Q: What is the target, and where does the antibody sit on it?

A: It is human STARD7, a mitochondrial StAR-related lipid transfer protein. The antibody Fv is modelled against a strand, the lysine-rich loop that follows it, and a neighbouring helix. All structures and outcomes here are computed, and none has been measured.

Q: These are the sequences, numbered sequentially along each chain rather than by an antibody scheme.

Target: FQSSGVQHHPPEPKAQTEGNEDSEGKEQRWEMVMDKKHFKLWRRPITGTHLYQYRVFGTYTDVTPRQFFNVQLDTEYRKKWDALVIKLEVIERDVVSGSEVLHWVTHFPYPMYSRDYVYVRRYSVDQENNMMVLVSRAVEHPSVPESPEFVRVRSYESQMVIRPHKSFDENGFDYLLTYSDNPQTVFPRYCVSWMVSSGMPDFLEKLHMATLKAKN

Starting antibody: VH: QVQLQESGPGLVKPSETLSLTCTVSGGSISRYYWTWIRQPPGKGLEWIGYIYYEGETRYNPSLKSRATISVDTSKNQFSLKLSSVTAADTAVYYCAREGYDPDRMYFDSWGQGTLVTVSS VL: AIQMTQSPSSLSASVGDRVTITCRASQDINNWLSWYQQKPGKAPKLLIYKASSLQSGVPSRFAGRGSGTDFTLTISSLQPEDFATYYCLQDNIYPWTFGQGTKVEIK

How do they meet?

A: VL CDR3 runs along target V33 to K36, while VH tyrosines and CDR3 gather around target K37. Salt bridges join VH R58 to target D35, VL D91 to target K36, and VH E98 to target K37.

Q: What does W to V at position 32 of VL do?

A: It brings a large predicted loss. This CDR1 tryptophan lies against target M34, K36 and P201, spanning strand, loop and helix. With valine, no reliable pose emerges, perhaps because a small branched side chain cannot cover that span.

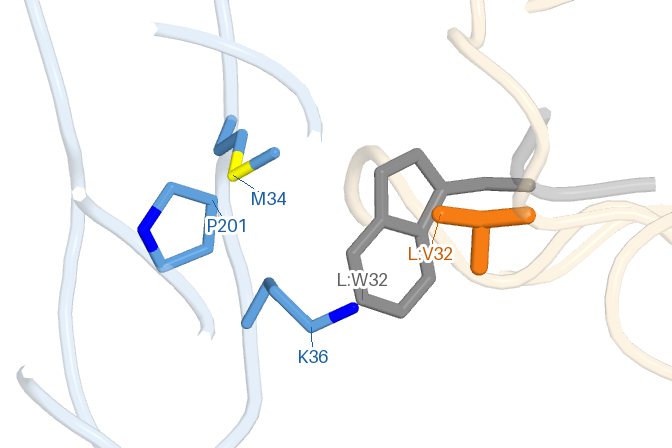
W to V at VL position 32 beside target M34, K36 and P201, with the old side chain gray, the new one orange and target residues blue. Dashes in these pictures mark polar contacts in a single prediction; some don't hold up in repeat predictions, and the text doesn't count them.

Q: And W to H at the same position?

A: That ranks far worse than the start, so tryptophan stays. Again the antibody cannot be placed with confidence, which suggests that a smaller, more polar ring is no substitute for the broad indole.

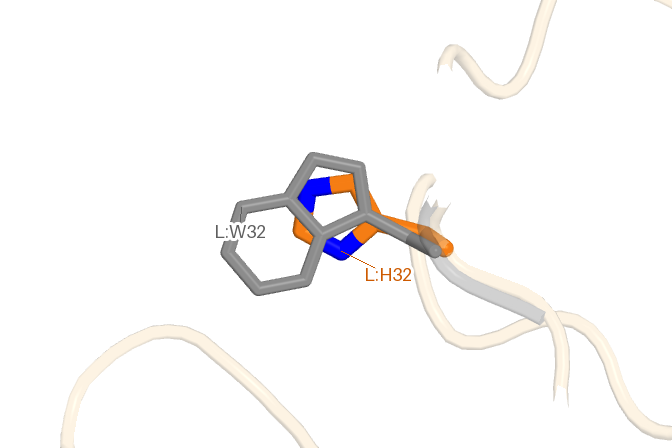
W to H at VL position 32, with the old binder overlaid on the new pose.

Q: What about D to N at position 103 of VH?

A: Predicted binding is improved, and the substitution is carried forward. The aspartate, in CDR3, holds a negative charge against target E205. Asparagine still rests on E205 and adds a hydrogen bond to the backbone of target P201. The neutral amide probably relieves repulsion while offering a donor that aspartate lacks.

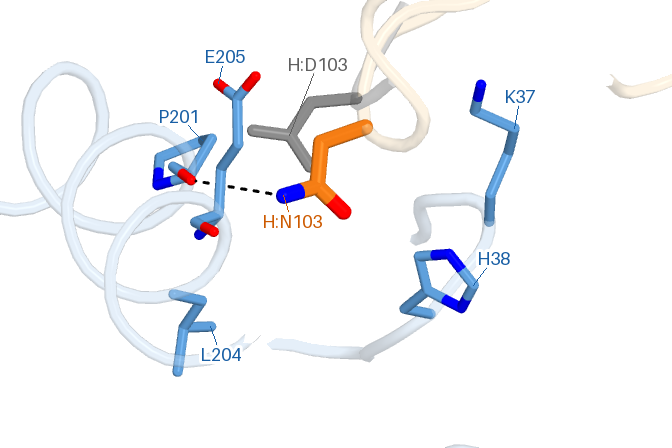
D to N at VH position 103, with target K37, H38, P201, L204 and E205.

Q: How does Y to K at position 52 of VH compare with that design?

A: Predicted binding is essentially unchanged, and tyrosine is kept. This CDR2 residue hydrogen bonds to target D62, which lysine hardly reaches despite its complementary charge. Elsewhere, hydrogen bonds come and go, with VH N103 trading target P201 for E205, so the changes may cancel.

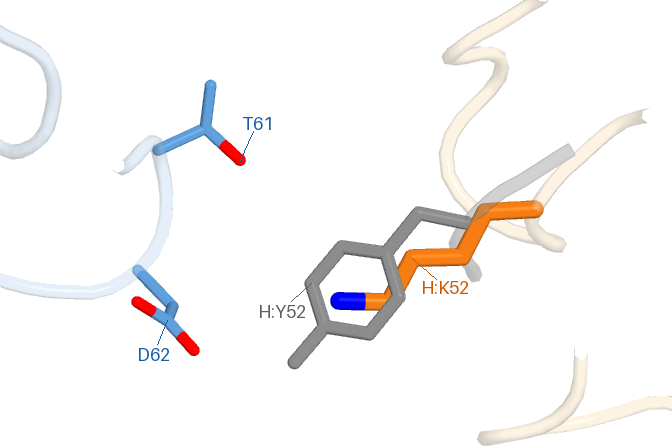
Y to K at VH position 52, near target T61 and D62.

Q: The next step is Y to P at position 94 of VL. How does it fare?

A: It is expected to be a much weaker binder and is dropped. The CDR3 tyrosine rests on target D35, and their backbones share a hydrogen bond. Proline has no amide hydrogen and restricts the backbone, which could break that pairing, though there is no dependable pose to inspect.

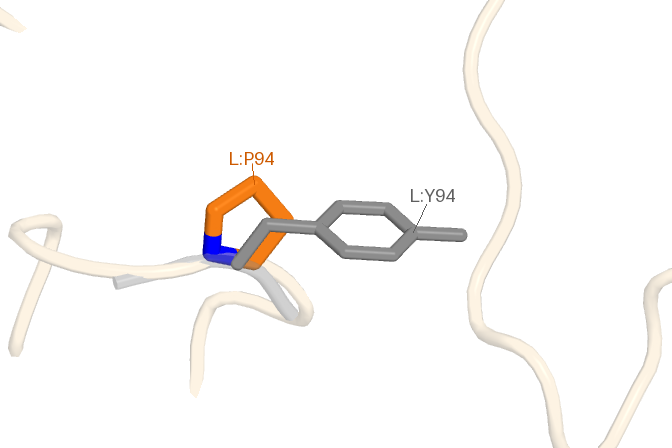
Y to P at VL position 94, with the old binder superimposed on the new pose.

Q: What happens with R to W at position 31 of VH?

A: It ranks worse, so arginine remains. In CDR1, the arginine only grazes target L212. The tryptophan variant adopts a different pose, with its ring against target residues including F57, V161 and Y175. A large exposed hydrophobic group may favor another patch without yielding a better interface.

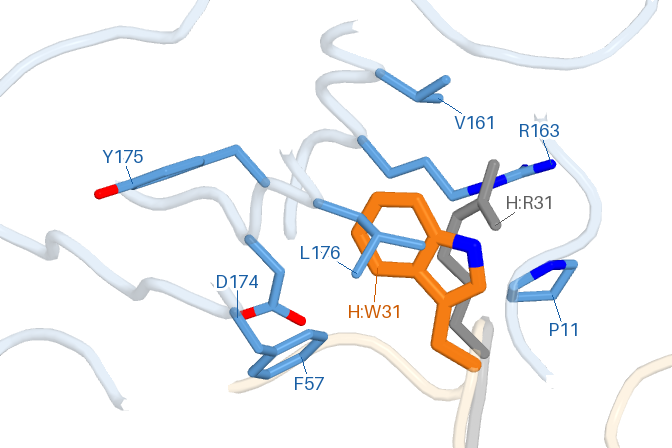
R to W at VH position 31, with the old binder overlaid on the new pose and target residues including P11, F57, V161 and Y175.

Q: And P to H at position 102 of VH?

A: This is a predicted gain and becomes the best design so far. Both residues hydrogen bond to target K37 through the CDR3 backbone, and VL N30 picks up contact with target V196. These contacts do not clearly explain the gain, although removing proline may let the loop settle differently.

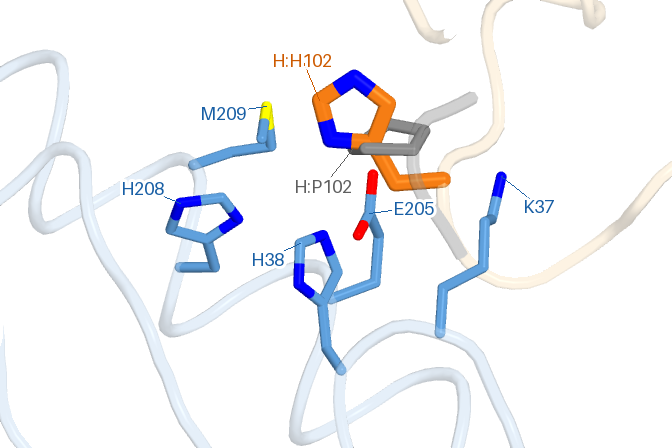
P to H at VH position 102, among target K37, H38, E205, H208 and M209.

Q: What comes of R to W at position 104 of VH?

A: It ranks about the same and is not kept. By now this CDR3 arginine only brushes target K37 and S197. Tryptophan makes a backbone hydrogen bond to K37, and VH Y100 and H102 gain helix contacts. Possibly offsetting this, VH D101 approaches the like-charged target D202, and VL loses some packing on target M34 and D35.

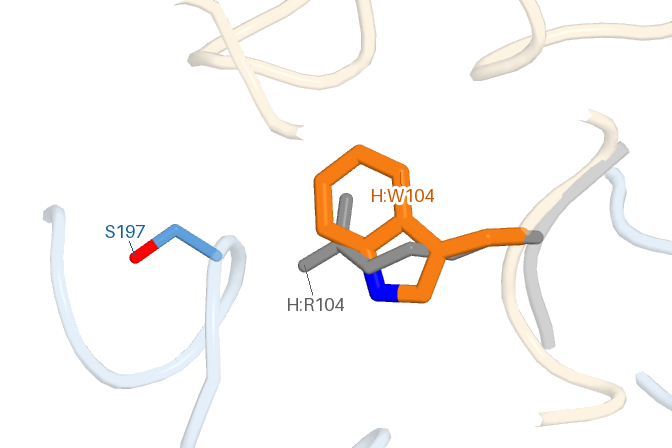
R to W at VH position 104, beside target S197.

Q: How about Y to H at position 94 of VL?

A: Predicted binding is weaker, so tyrosine stays. Histidine preserves both the backbone bond and the packing with target D35, leaving no obvious local cause. VH CDR3 gains some contacts, but its N103 loses hold of target P201, which may contribute.

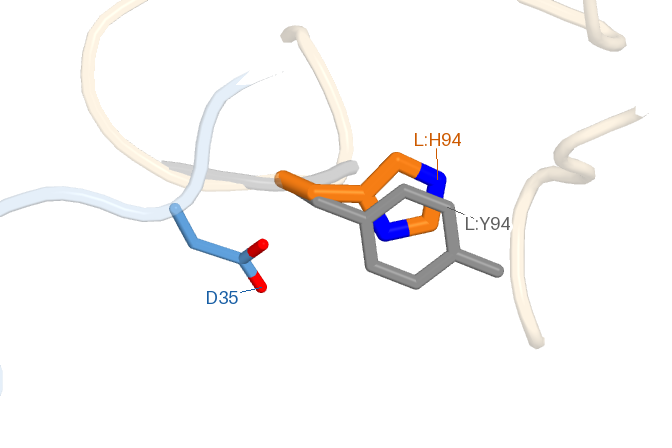
Y to H at VL position 94, beside target D35.

Q: What does R to F at position 104 of VH give?

A: Predicted binding is stronger, and F104 joins H102 and N103 in the best design so far. Where arginine made only glancing contact, phenylalanine has a backbone hydrogen bond to target K37. VH Y100 meets target M209, the VH H102 backbone bonds to target E205, and VL N30 bonds to target S193, although VL D91 loses its salt bridge. Tryptophan shares several of these gains, so the smaller ring may simply be easier to accommodate.

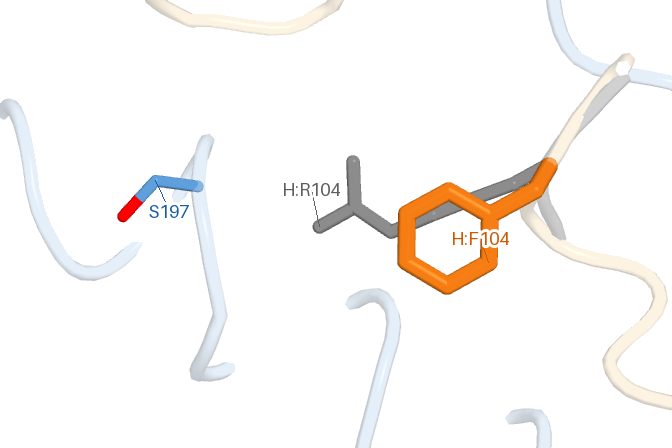
R to F at VH position 104, beside target S197.

Q: And N to W at position 92 of VL?

A: Predicted binding is sharply reduced, and the substitution is discarded. This CDR3 asparagine lies against target M34 and hydrogen bonds to the backbones of V33 and D35. The variant has no trustworthy pose, plausibly because a bulky ring crowds this close pairing with the strand.

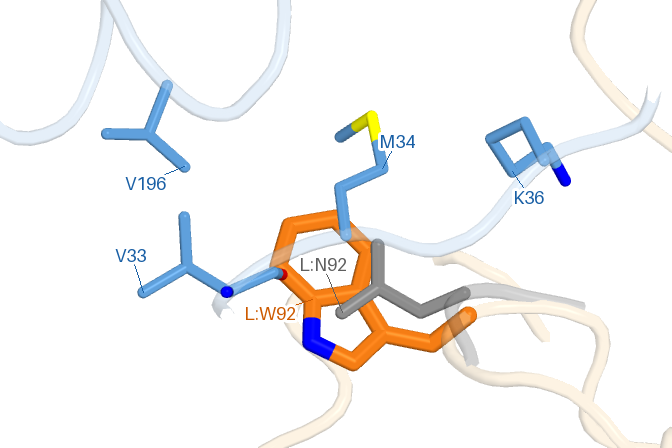
N to W at VL position 92, with target V33, M34, K36 and V196.

Q: What follows from N to Y at position 31 of VL?

A: The result is a predicted loss, so asparagine is retained. It scarcely reaches target S197, whereas tyrosine packs there and adds a hydrogen bond. However, its CDR1 neighbour VL N30 loses its bonds to target S193 and its contact with V196, which may cost more than tyrosine adds.

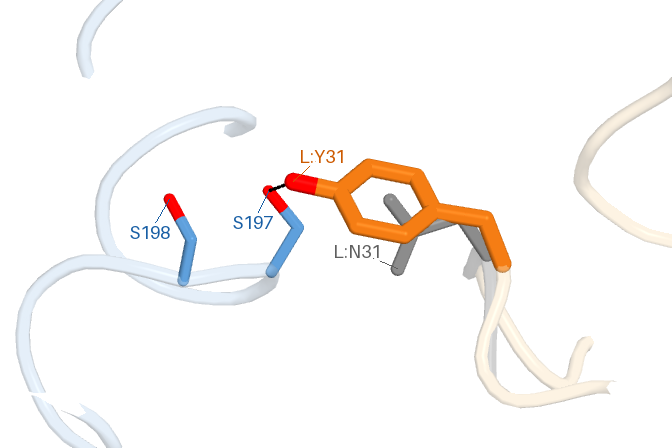
N to Y at VL position 31, near target S197 and S198.

Q: How does I to K at position 93 of VL do?

A: It ranks worse and is set aside. Like the CDR3 isoleucine, lysine lies on target V33 and M34, and it also reaches D35 and the backbone of M32. Salt bridges appear elsewhere, but VH R31 leaves target L212, VH Y100 leaves target M209, and VL N30 loses a bond to target S193. Those helix contacts may matter more than the added charge pairs.

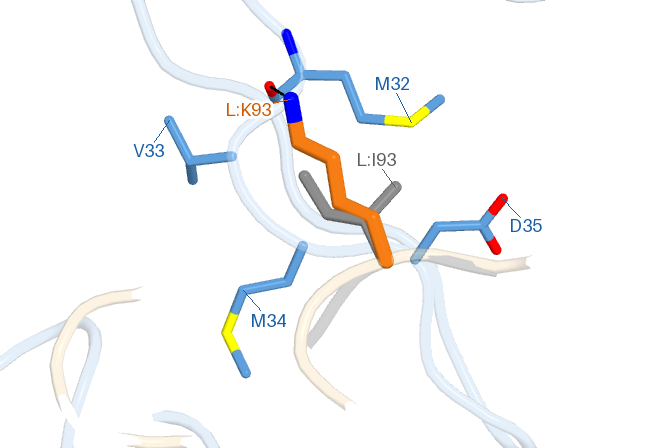
I to K at VL position 93, along target M32, V33, M34 and D35.

Q: What about W to T at position 32 of VL?

A: It is expected to be a far weaker binder and is not adopted. In the best design so far, tryptophan covers target M34, K36, S197 and P201 and hydrogen bonds to the backbone of V196. Threonine merely skims K36. As with valine and histidine, the side chain seems too small to bridge the site.

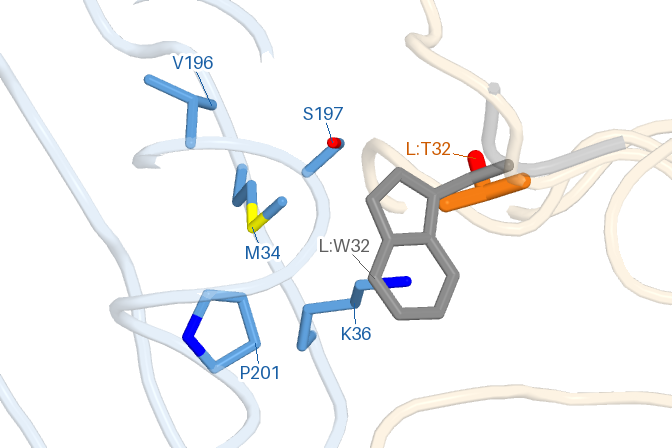
W to T at VL position 32, with target M34, K36, V196, S197 and P201.

Q: Which design is best overall?

A: The one with P to H at position 102, D to N at position 103 and R to F at position 104, all in VH CDR3. It ranks far better than the start, and its interface is confidently predicted.

Its sequence is: VH: QVQLQESGPGLVKPSETLSLTCTVSGGSISRYYWTWIRQPPGKGLEWIGYIYYEGETRYNPSLKSRATISVDTSKNQFSLKLSSVTAADTAVYYCAREGYDHNFMYFDSWGQGTLVTVSS VL: AIQMTQSPSSLSASVGDRVTITCRASQDINNWLSWYQQKPGKAPKLLIYKASSLQSGVPSRFAGRGSGTDFTLTISSLQPEDFATYYCLQDNIYPWTFGQGTKVEIK

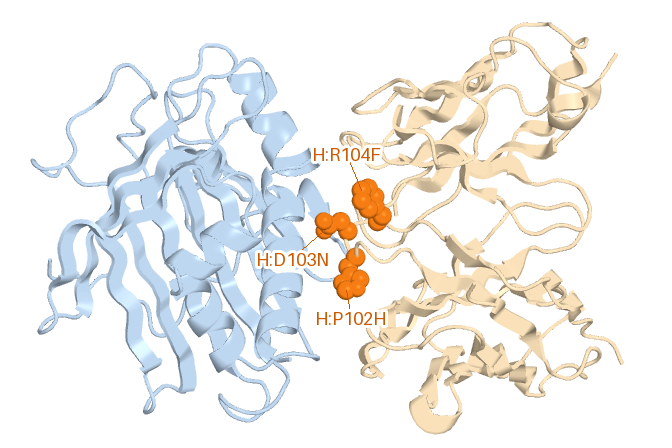
The whole final complex, with the target pale blue, the binder pale orange and the side chains that differ from the start as orange spheres.

Q: So what does this target want from a binder?

A: In VL, the predictions favor tryptophan at 32 to bridge strand and helix, and a compact asparagine at 92, a hydrophobic isoleucine at 93 and tyrosine at 94 to follow the strand. In VH, Y33, Y50 and E98 surround target K37 in the model, though no substitution probes them. Nearby, the predictions prefer VH histidine to proline at 102, a neutral amide at 103, and phenylalanine to arginine or tryptophan at 104.

They disfavor an acid at VH 103 beside target E205, smaller residues at VL 32, proline at VL 94, and tryptophan at VL 92 or VH 31. They also caution against extra local contacts, as at VL 31 and 93, that come with the loss of existing contacts along the target's helix.